Side-chain swaps in a nanobody modelled against a streptococcal EndoU protein

Target, from a Streptococcus protein containing a bacterial EndoU nuclease domain: MNEVTNNYSLSSRALEHVFLGEISRAGSPKGYHCNRNLGDENAEVLPDTKAIISGNIFEYMVRSKNTHILKESNRGYSTFFPETWSRQQVLDMIEHSCRLVDPTSGVYICNNILVKIVERNGNIITFYPVRE

Starting nanobody (VHH) binder: EVQLVESGGGVVQPGGSLRLSCVASRIISSSNPMAWYRQTPGNQRDWLATIVSRGRTIYADSVKGRFTVSRDNAKNTVYLQMNSLRPEDTALYYCRDQRNGYWGQGTLVTVSS

In silico complex, binder last:
Amino acid sequence: MNEVTNNYSLSSRALEHVFLGEISRAGSPKGYHCNRNLGDENAEVLPDTKAIISGNIFEYMVRSKNTHILKESNRGYSTFFPETWSRQQVLDMIEHSCRLVDPTSGVYICNNILVKIVERNGNIITFYPVRE
Amino acid sequence: EVQLVESGGGVVQPGGSLRLSCVASRIISSSNPMAWYRQTPGNQRDWLATIVSRGRTIYADSVKGRFTVSRDNAKNTVYLQMNSLRPEDTALYYCRDQRNGYWGQGTLVTVSS
Repeated sequence: MNEVTNNYSLSSRALEHVFLGEISRAGSPKGYHCNRNLGDENAEVLPDTKAIISGNIFEYMVRSKNTHILKESNRGYSTFFPETWSRQQVLDMIEHSCRLVDPTSGVYICNNILVKIVERNGNIITFYPVRE
Repeated sequence: EVQLVESGGGVVQPGGSLRLSCVASRIISSSNPMAWYRQTPGNQRDWLATIVSRGRTIYADSVKGRFTVSRDNAKNTVYLQMNSLRPEDTALYYCRDQRNGYWGQGTLVTVSS
């Protein structure tokens, strides 16, 4: 039984935030946690900033695709699901394969990786992989 | 309770196109994200595309560039335009109200010569 979708609805913000990145009013990117480079993204990684978080989980600095304004939060970094995973694989994992591990921090284990799931008013607003 | 009714499925040759429709039985807020999924026998339902409150669209890797999701709020309808269809697109196609979790009953698309 998947504890995430039994308790929370997946919001439109979460899909945009994770798969495309959001652009703030100031023009800086927020989110972006699944780097597929399909052409519809608002954000992009800076490849030379790649760092290992755990196993096949990486972080990169992120910038706006159009303006090159850097992400302001988290030292400019986002954490990324494995680079070989499609958007569908990520969403399938969230919808079917997560179990709550730490209710205080909202961390789940999903297909053997730790995922932070942020909810507001019963809606998932973002999710991203985290360090063990 | 809202019922979602998909239509537009049928048999089509490879390379062809179909437009699926999903009509809601009651007015759905334009802020509700609406999605399309498909399912082949023996497999989980696969997410394909979502249209969100401001008309922004998000696609799965496998259909980006071939499928287009859109909505007509005046008609309370969501569409999936499917182009360049292939035999592997054969599936039962579902509409979903992602905010409230409602599913339609599905419409069958068969791609074969």

The site is largely helical. Binder CDR2 lies against target S12, L15, E16, F19 and L20, while framework W47 rests on target F19, R87 and L91. Salt bridges join binder D61 to target R36 and binder R96 to target E95. Numbering runs sequentially along each chain, without an antibody scheme. All structures and changes in binding described here are predictions, not measurements.

Candidate 1 makes R54G and G55D in CDR2 and N100R in CDR3, replacing residues with no lasting target contact. The set is computed to be favorable and becomes the running best. The new residues also stay clear of the target, so contacts do not explain the gain.

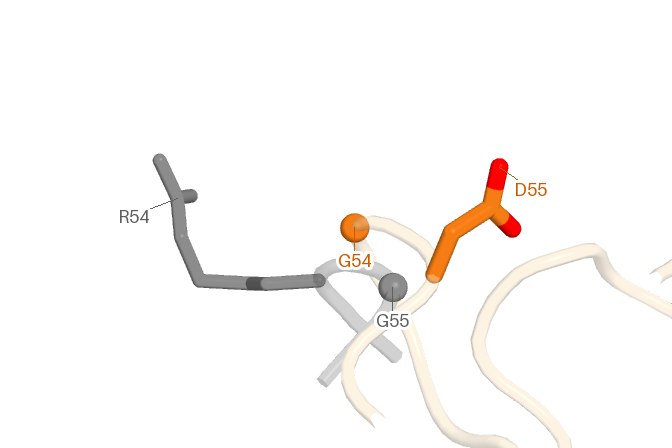
R54G and G55D, with old side chains gray and new ones orange; target residues, blue in close-ups, are too distant to appear here. Each close-up shows one of several predicted models, with close polar atoms joined by dashes; the discussion ignores those that don't recur across predictions.

Candidate 2 carries R96N and R99Q in CDR3, where R96 pairs with target E95 and R99 hydrogen-bonds to target N123. It is computed to be unfavorable and is dropped. Neither amide holds a contact, and binder T50 and V52 lose target L15 and S12, respectively. Removing the charge opposite E95 is a plausible cost, though it is not tested alone.

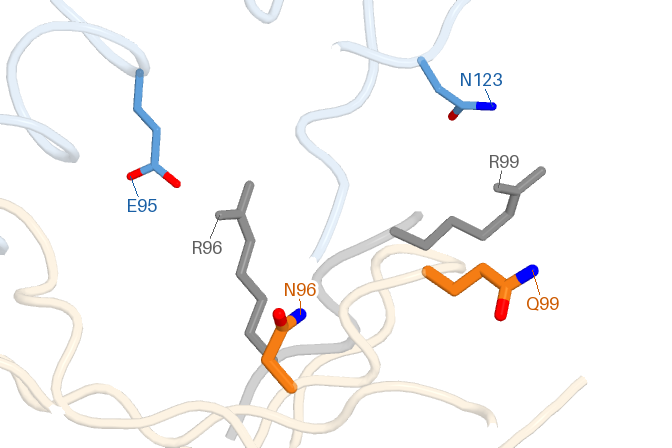
R96N and R99Q with target E95 and N123.

Candidate 3 combines V52L and T57I in CDR2. V52 touches target S12 and E16, while T57 has no regular partner. The pair is computed to be favorable and is carried forward. L52 adds target L15, and I57 grazes target D40; binder R56 gains target L20 as binder T50 loses L15. The longer leucine may better reach the helix's hydrophobic face.

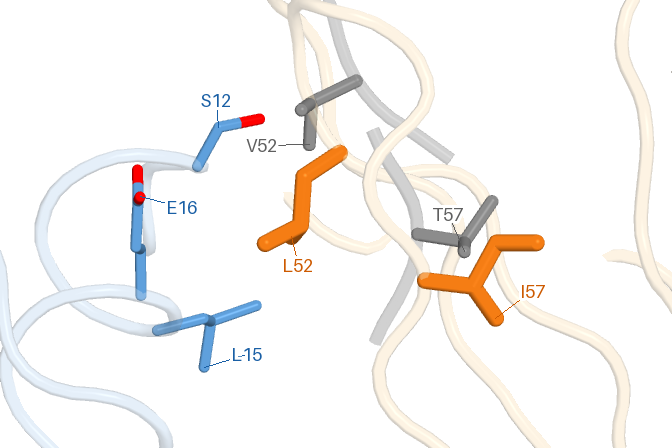
V52L and T57I with target S12, L15 and E16.

Candidate 4 is R99H, replacing a CDR3 arginine that lies against target S9 and hydrogen-bonds to N123. Computed to be favorable, it joins the running best. H99 stays against S9, bonds to it through its own backbone, and hydrogen-bonds to the target L10 backbone, while binder R56 loses target L20. The compact ring probably lets CDR3 settle closer to this target loop.

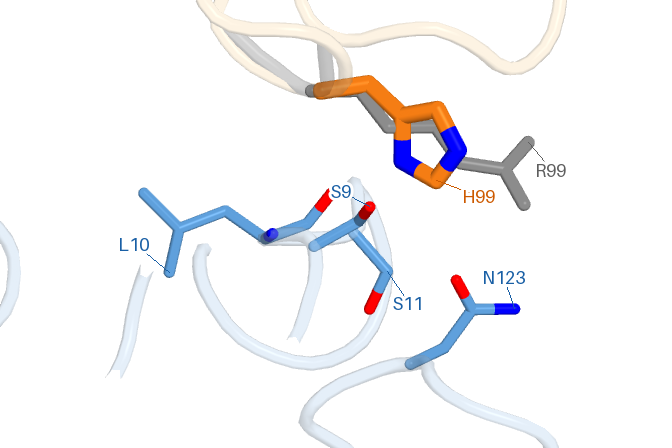
R99H with target S9, L10, S11 and N123.

Candidate 5 makes I58L in CDR2, where isoleucine contacts target L15, F19, L20 and R87. The swap is computed to be favorable and is kept. L58 retains all but L15. With no new partner, the benefit may come from shape, since leucine branches farther from the backbone.

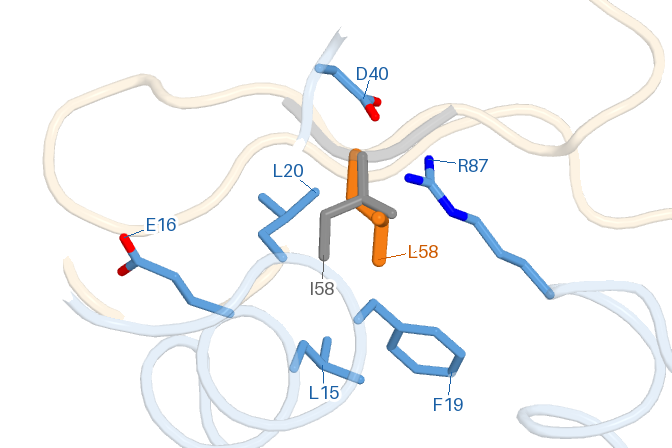
I58L among target L15, F19, L20 and R87.

Candidate 6 pairs N32Q in CDR1 with L52F. N32 brushes target S12, and L52 sits against S12, L15 and E16. The result is computed to be strongly unfavorable, and the running best stands. The binder can no longer be placed reliably, so its contacts are unknown. Phenylalanine may be too bulky here, but N32Q could contribute.

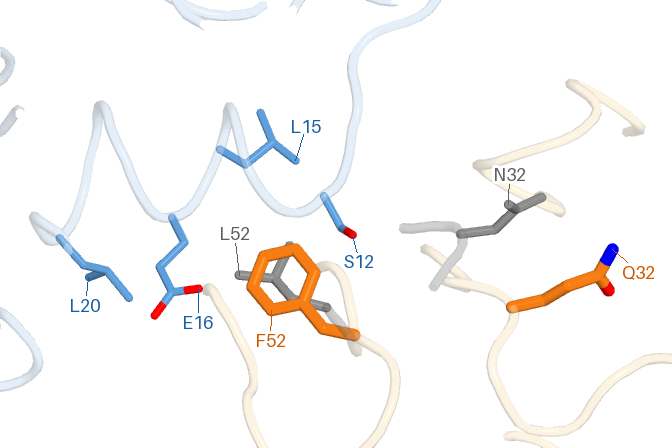
L52F and N32Q with target S12, L15, E16 and L20.

Candidate 7 introduces S53T and R56Y in CDR2. The S53 backbone hydrogen-bonds to target S12, and R56 forms a salt bridge with target E16. Together the swaps are computed to be highly unfavorable and are discarded. No dependable bound arrangement emerges. Tyrosine cannot supply the charge opposite E16, and branched threonine might strain the loop; either could be responsible.

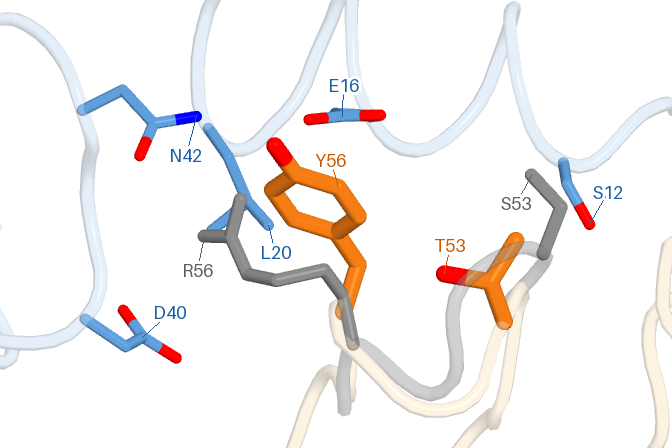
R56Y and S53T, overlaid on the earlier design's pose, near target S12, E16, L20 and N42.

Candidate 8 carries L52R and Y59D in CDR2. L52 contacts target S12, L15 and E16, and the Y59 backbone bonds to target R87. This pair is computed to be very unfavorable and is set aside. R52 keeps those partners, now with a salt bridge to E16, and D59 keeps the backbone bond. However, binder S31 loses target S12 and binder P33 loses S11 and L15, despite some added packing elsewhere. Arginine may displace CDR1, or aspartate may be repelled by target D40.

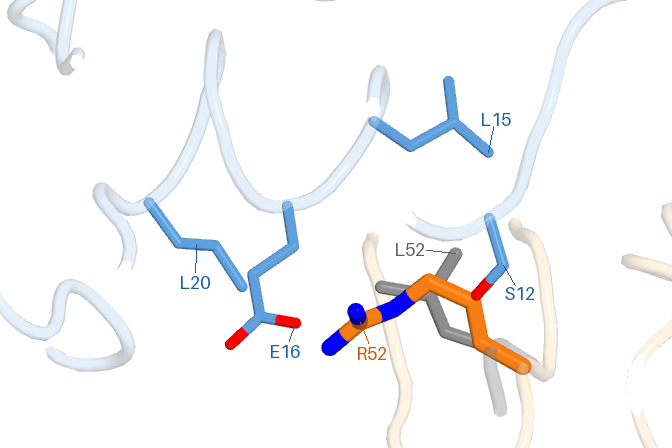
L52R with target S12, L15, E16 and L20.

Candidate 9 is Y59I alone, at the residue whose backbone bonds to target R87. It is computed to be about neutral, so tyrosine stays. The bond persists, as expected of a main-chain interaction, and binder K64 gains target L38 and a salt bridge to D40 without clear benefit. The aromatic ring appears dispensable.

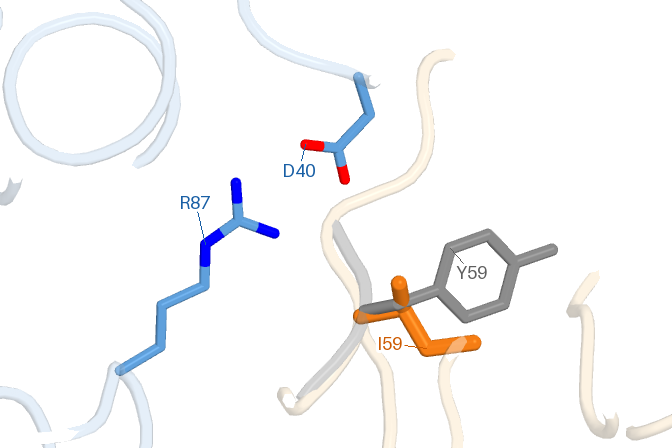
Y59I with target D40 and R87.

Candidate 10 makes N32K and L52I, replacing a residue that skims target S12 and one that rests on S12, L15 and E16. The combination is computed to be unfavorable and is not kept. Both new residues have the same partners as before, leaving the loss unexplained by contacts. Isoleucine's branching or the added lysine could be at fault.

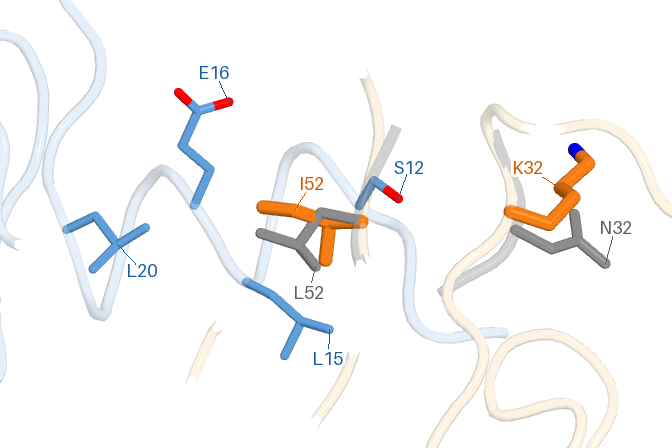
L52I and N32K with target S12, L15, E16 and L20.

Candidate 11 spans the CDRs with S31Y, Y59F and R96L. The backbones of S31 and Y59 bond to target S12 and R87, respectively, and R96 pairs with target E95. The set is computed to be strongly unfavorable and is dropped. Its placement on the target is too uncertain to assign contacts. Leucine cannot form the E95 salt bridge, making R96L a suspect, though not an isolated one.

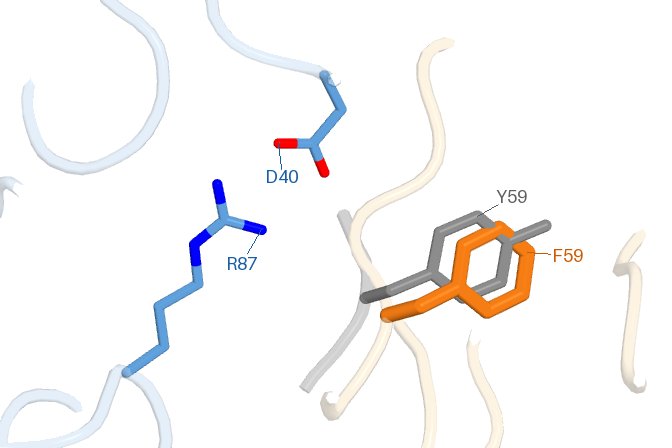
Y59F, overlaid on the earlier design's pose, near target D40 and R87.

Candidate 12, L52V, restores the starting residue where leucine touches target S12, L15 and E16. The reversal is computed to be unfavorable, and L52 remains. Valine reaches the same residues, but presumably fills the space less well. This single swap supports a contribution from leucine in candidate 3.

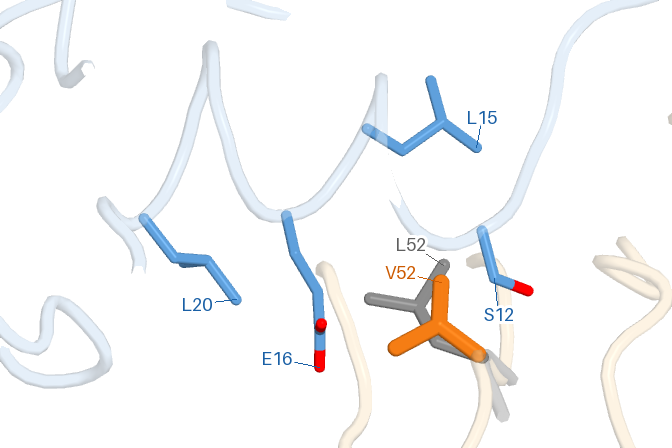
L52V with target S12, L15, E16 and L20.

Candidate 13 places S31F in CDR1, where the serine backbone hydrogen-bonds to target S12. Predicted binding is essentially unchanged, and serine is retained. F31 makes the same bond and nothing more, suggesting that this side chain matters little.

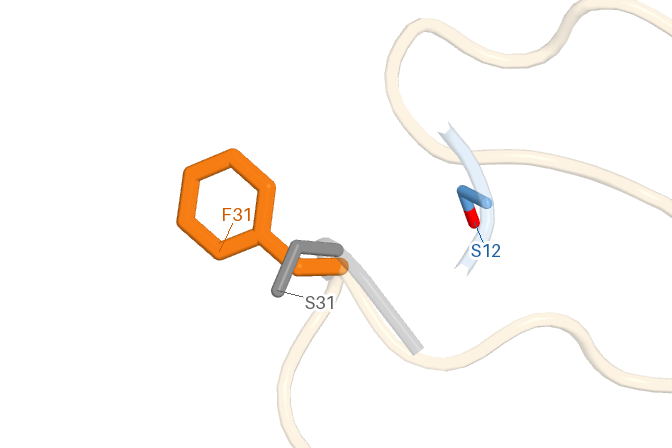
S31F with target S12.

Candidate 14 makes Q98T in CDR3, where glutamine lightly touches target L10, L15, L91 and E95. The swap is computed to be unfavorable by a wide margin and is rejected. T98 holds no contact, and binder P33 loses target S11, S12 and L15. Glutamine's length may help seat both CDR3 and CDR1, despite its faint contacts.

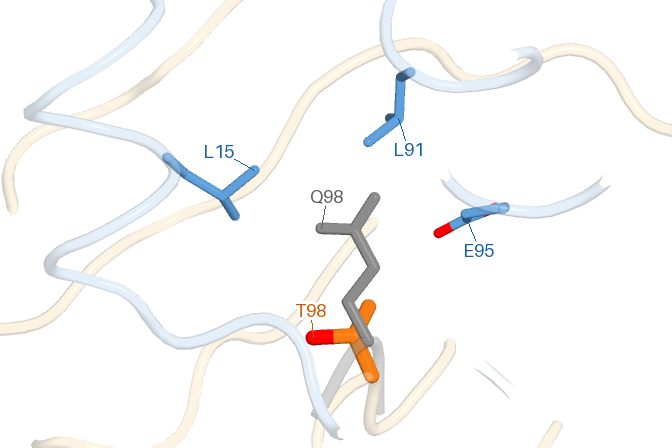
Q98T with target L15, L91 and E95.

Candidate 15 combines Y59R and R96K, at the backbone bond to target R87 and the salt bridge to target E95. The pair is computed to be favorable and becomes the running best. Both interactions survive, and R59 adds a hydrogen bond to the target L38 backbone. In the binder framework, the R45 and W47 backbones replace D46 in bonding to target Q88, and D61 comes against R87. Arginine's reach or a closer fit with the shorter lysine could account for the gain.

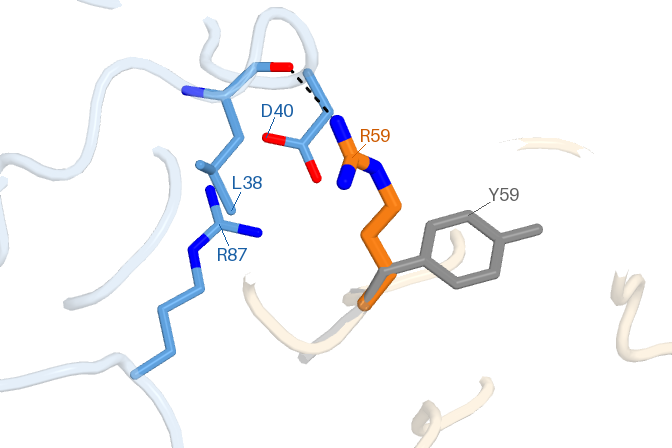
Y59R with target L38, D40 and R87.

Candidate 16 is P33L in CDR1, where proline lies against target S11, S12 and L15. It is computed to be unfavorable, so proline stays. L33 adds target L10, and contacts appear elsewhere, including binder Y37 with target E95. Yet backbone bonds from binder S31 to target S12 and from binder R45 and W47 to target Q88 disappear. The larger, more flexible leucine may shift how the binder sits.

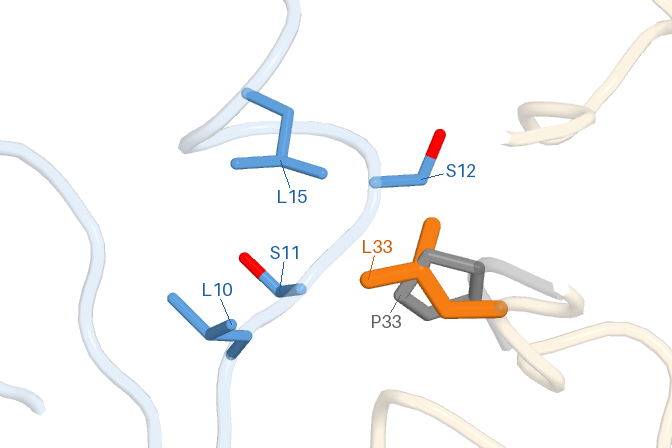
P33L with target L10, S11, S12 and L15.

The best design overall is candidate 15, carrying V52L, R54G, G55D, T57I, I58L, Y59R, R96K, R99H and N100R. Its interface is modelled with confidence, and its predicted binding is far better than that of the start.

Final binder: EVQLVESGGGVVQPGGSLRLSCVASRIISSSNPMAWYRQTPGNQRDWLATILSGDRILRADSVKGRFTVSRDNAKNTVYLQMNSLRPEDTALYYCKDQHRGYWGQGTLVTVSS

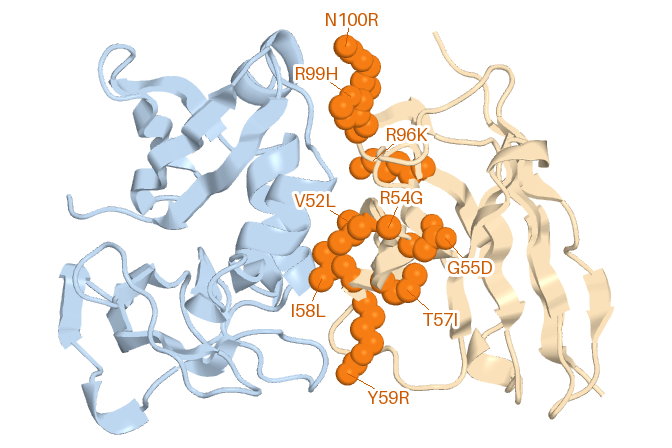
The final complex, with the target pale blue, the binder pale orange and side chains that differ from the start as orange spheres.

The predictions favor leucine at binder positions 52 and 58, against the target helix running from S12 to L20, with binder P33 alongside and W47 on target R87, Q88 and L91. Around this packing, the favored designs keep complementary charges: binder R56 opposite target E16, D61 opposite R36, and lysine or arginine at 96 opposite E95. CDR3 does best with Q98 by target L91 and H99 against target S9 and L10. Binder positions 31 and 59 bond through their backbones and tolerate some substitution, with R59 favored in combination with K96.

The predictions argue against valine at binder position 52, threonine at 98 and leucine at 33. On the weaker evidence of combined swaps, they also disfavor isoleucine, phenylalanine or arginine at 52, aspartate at 59, and loss of the positive charge at 56 or 96.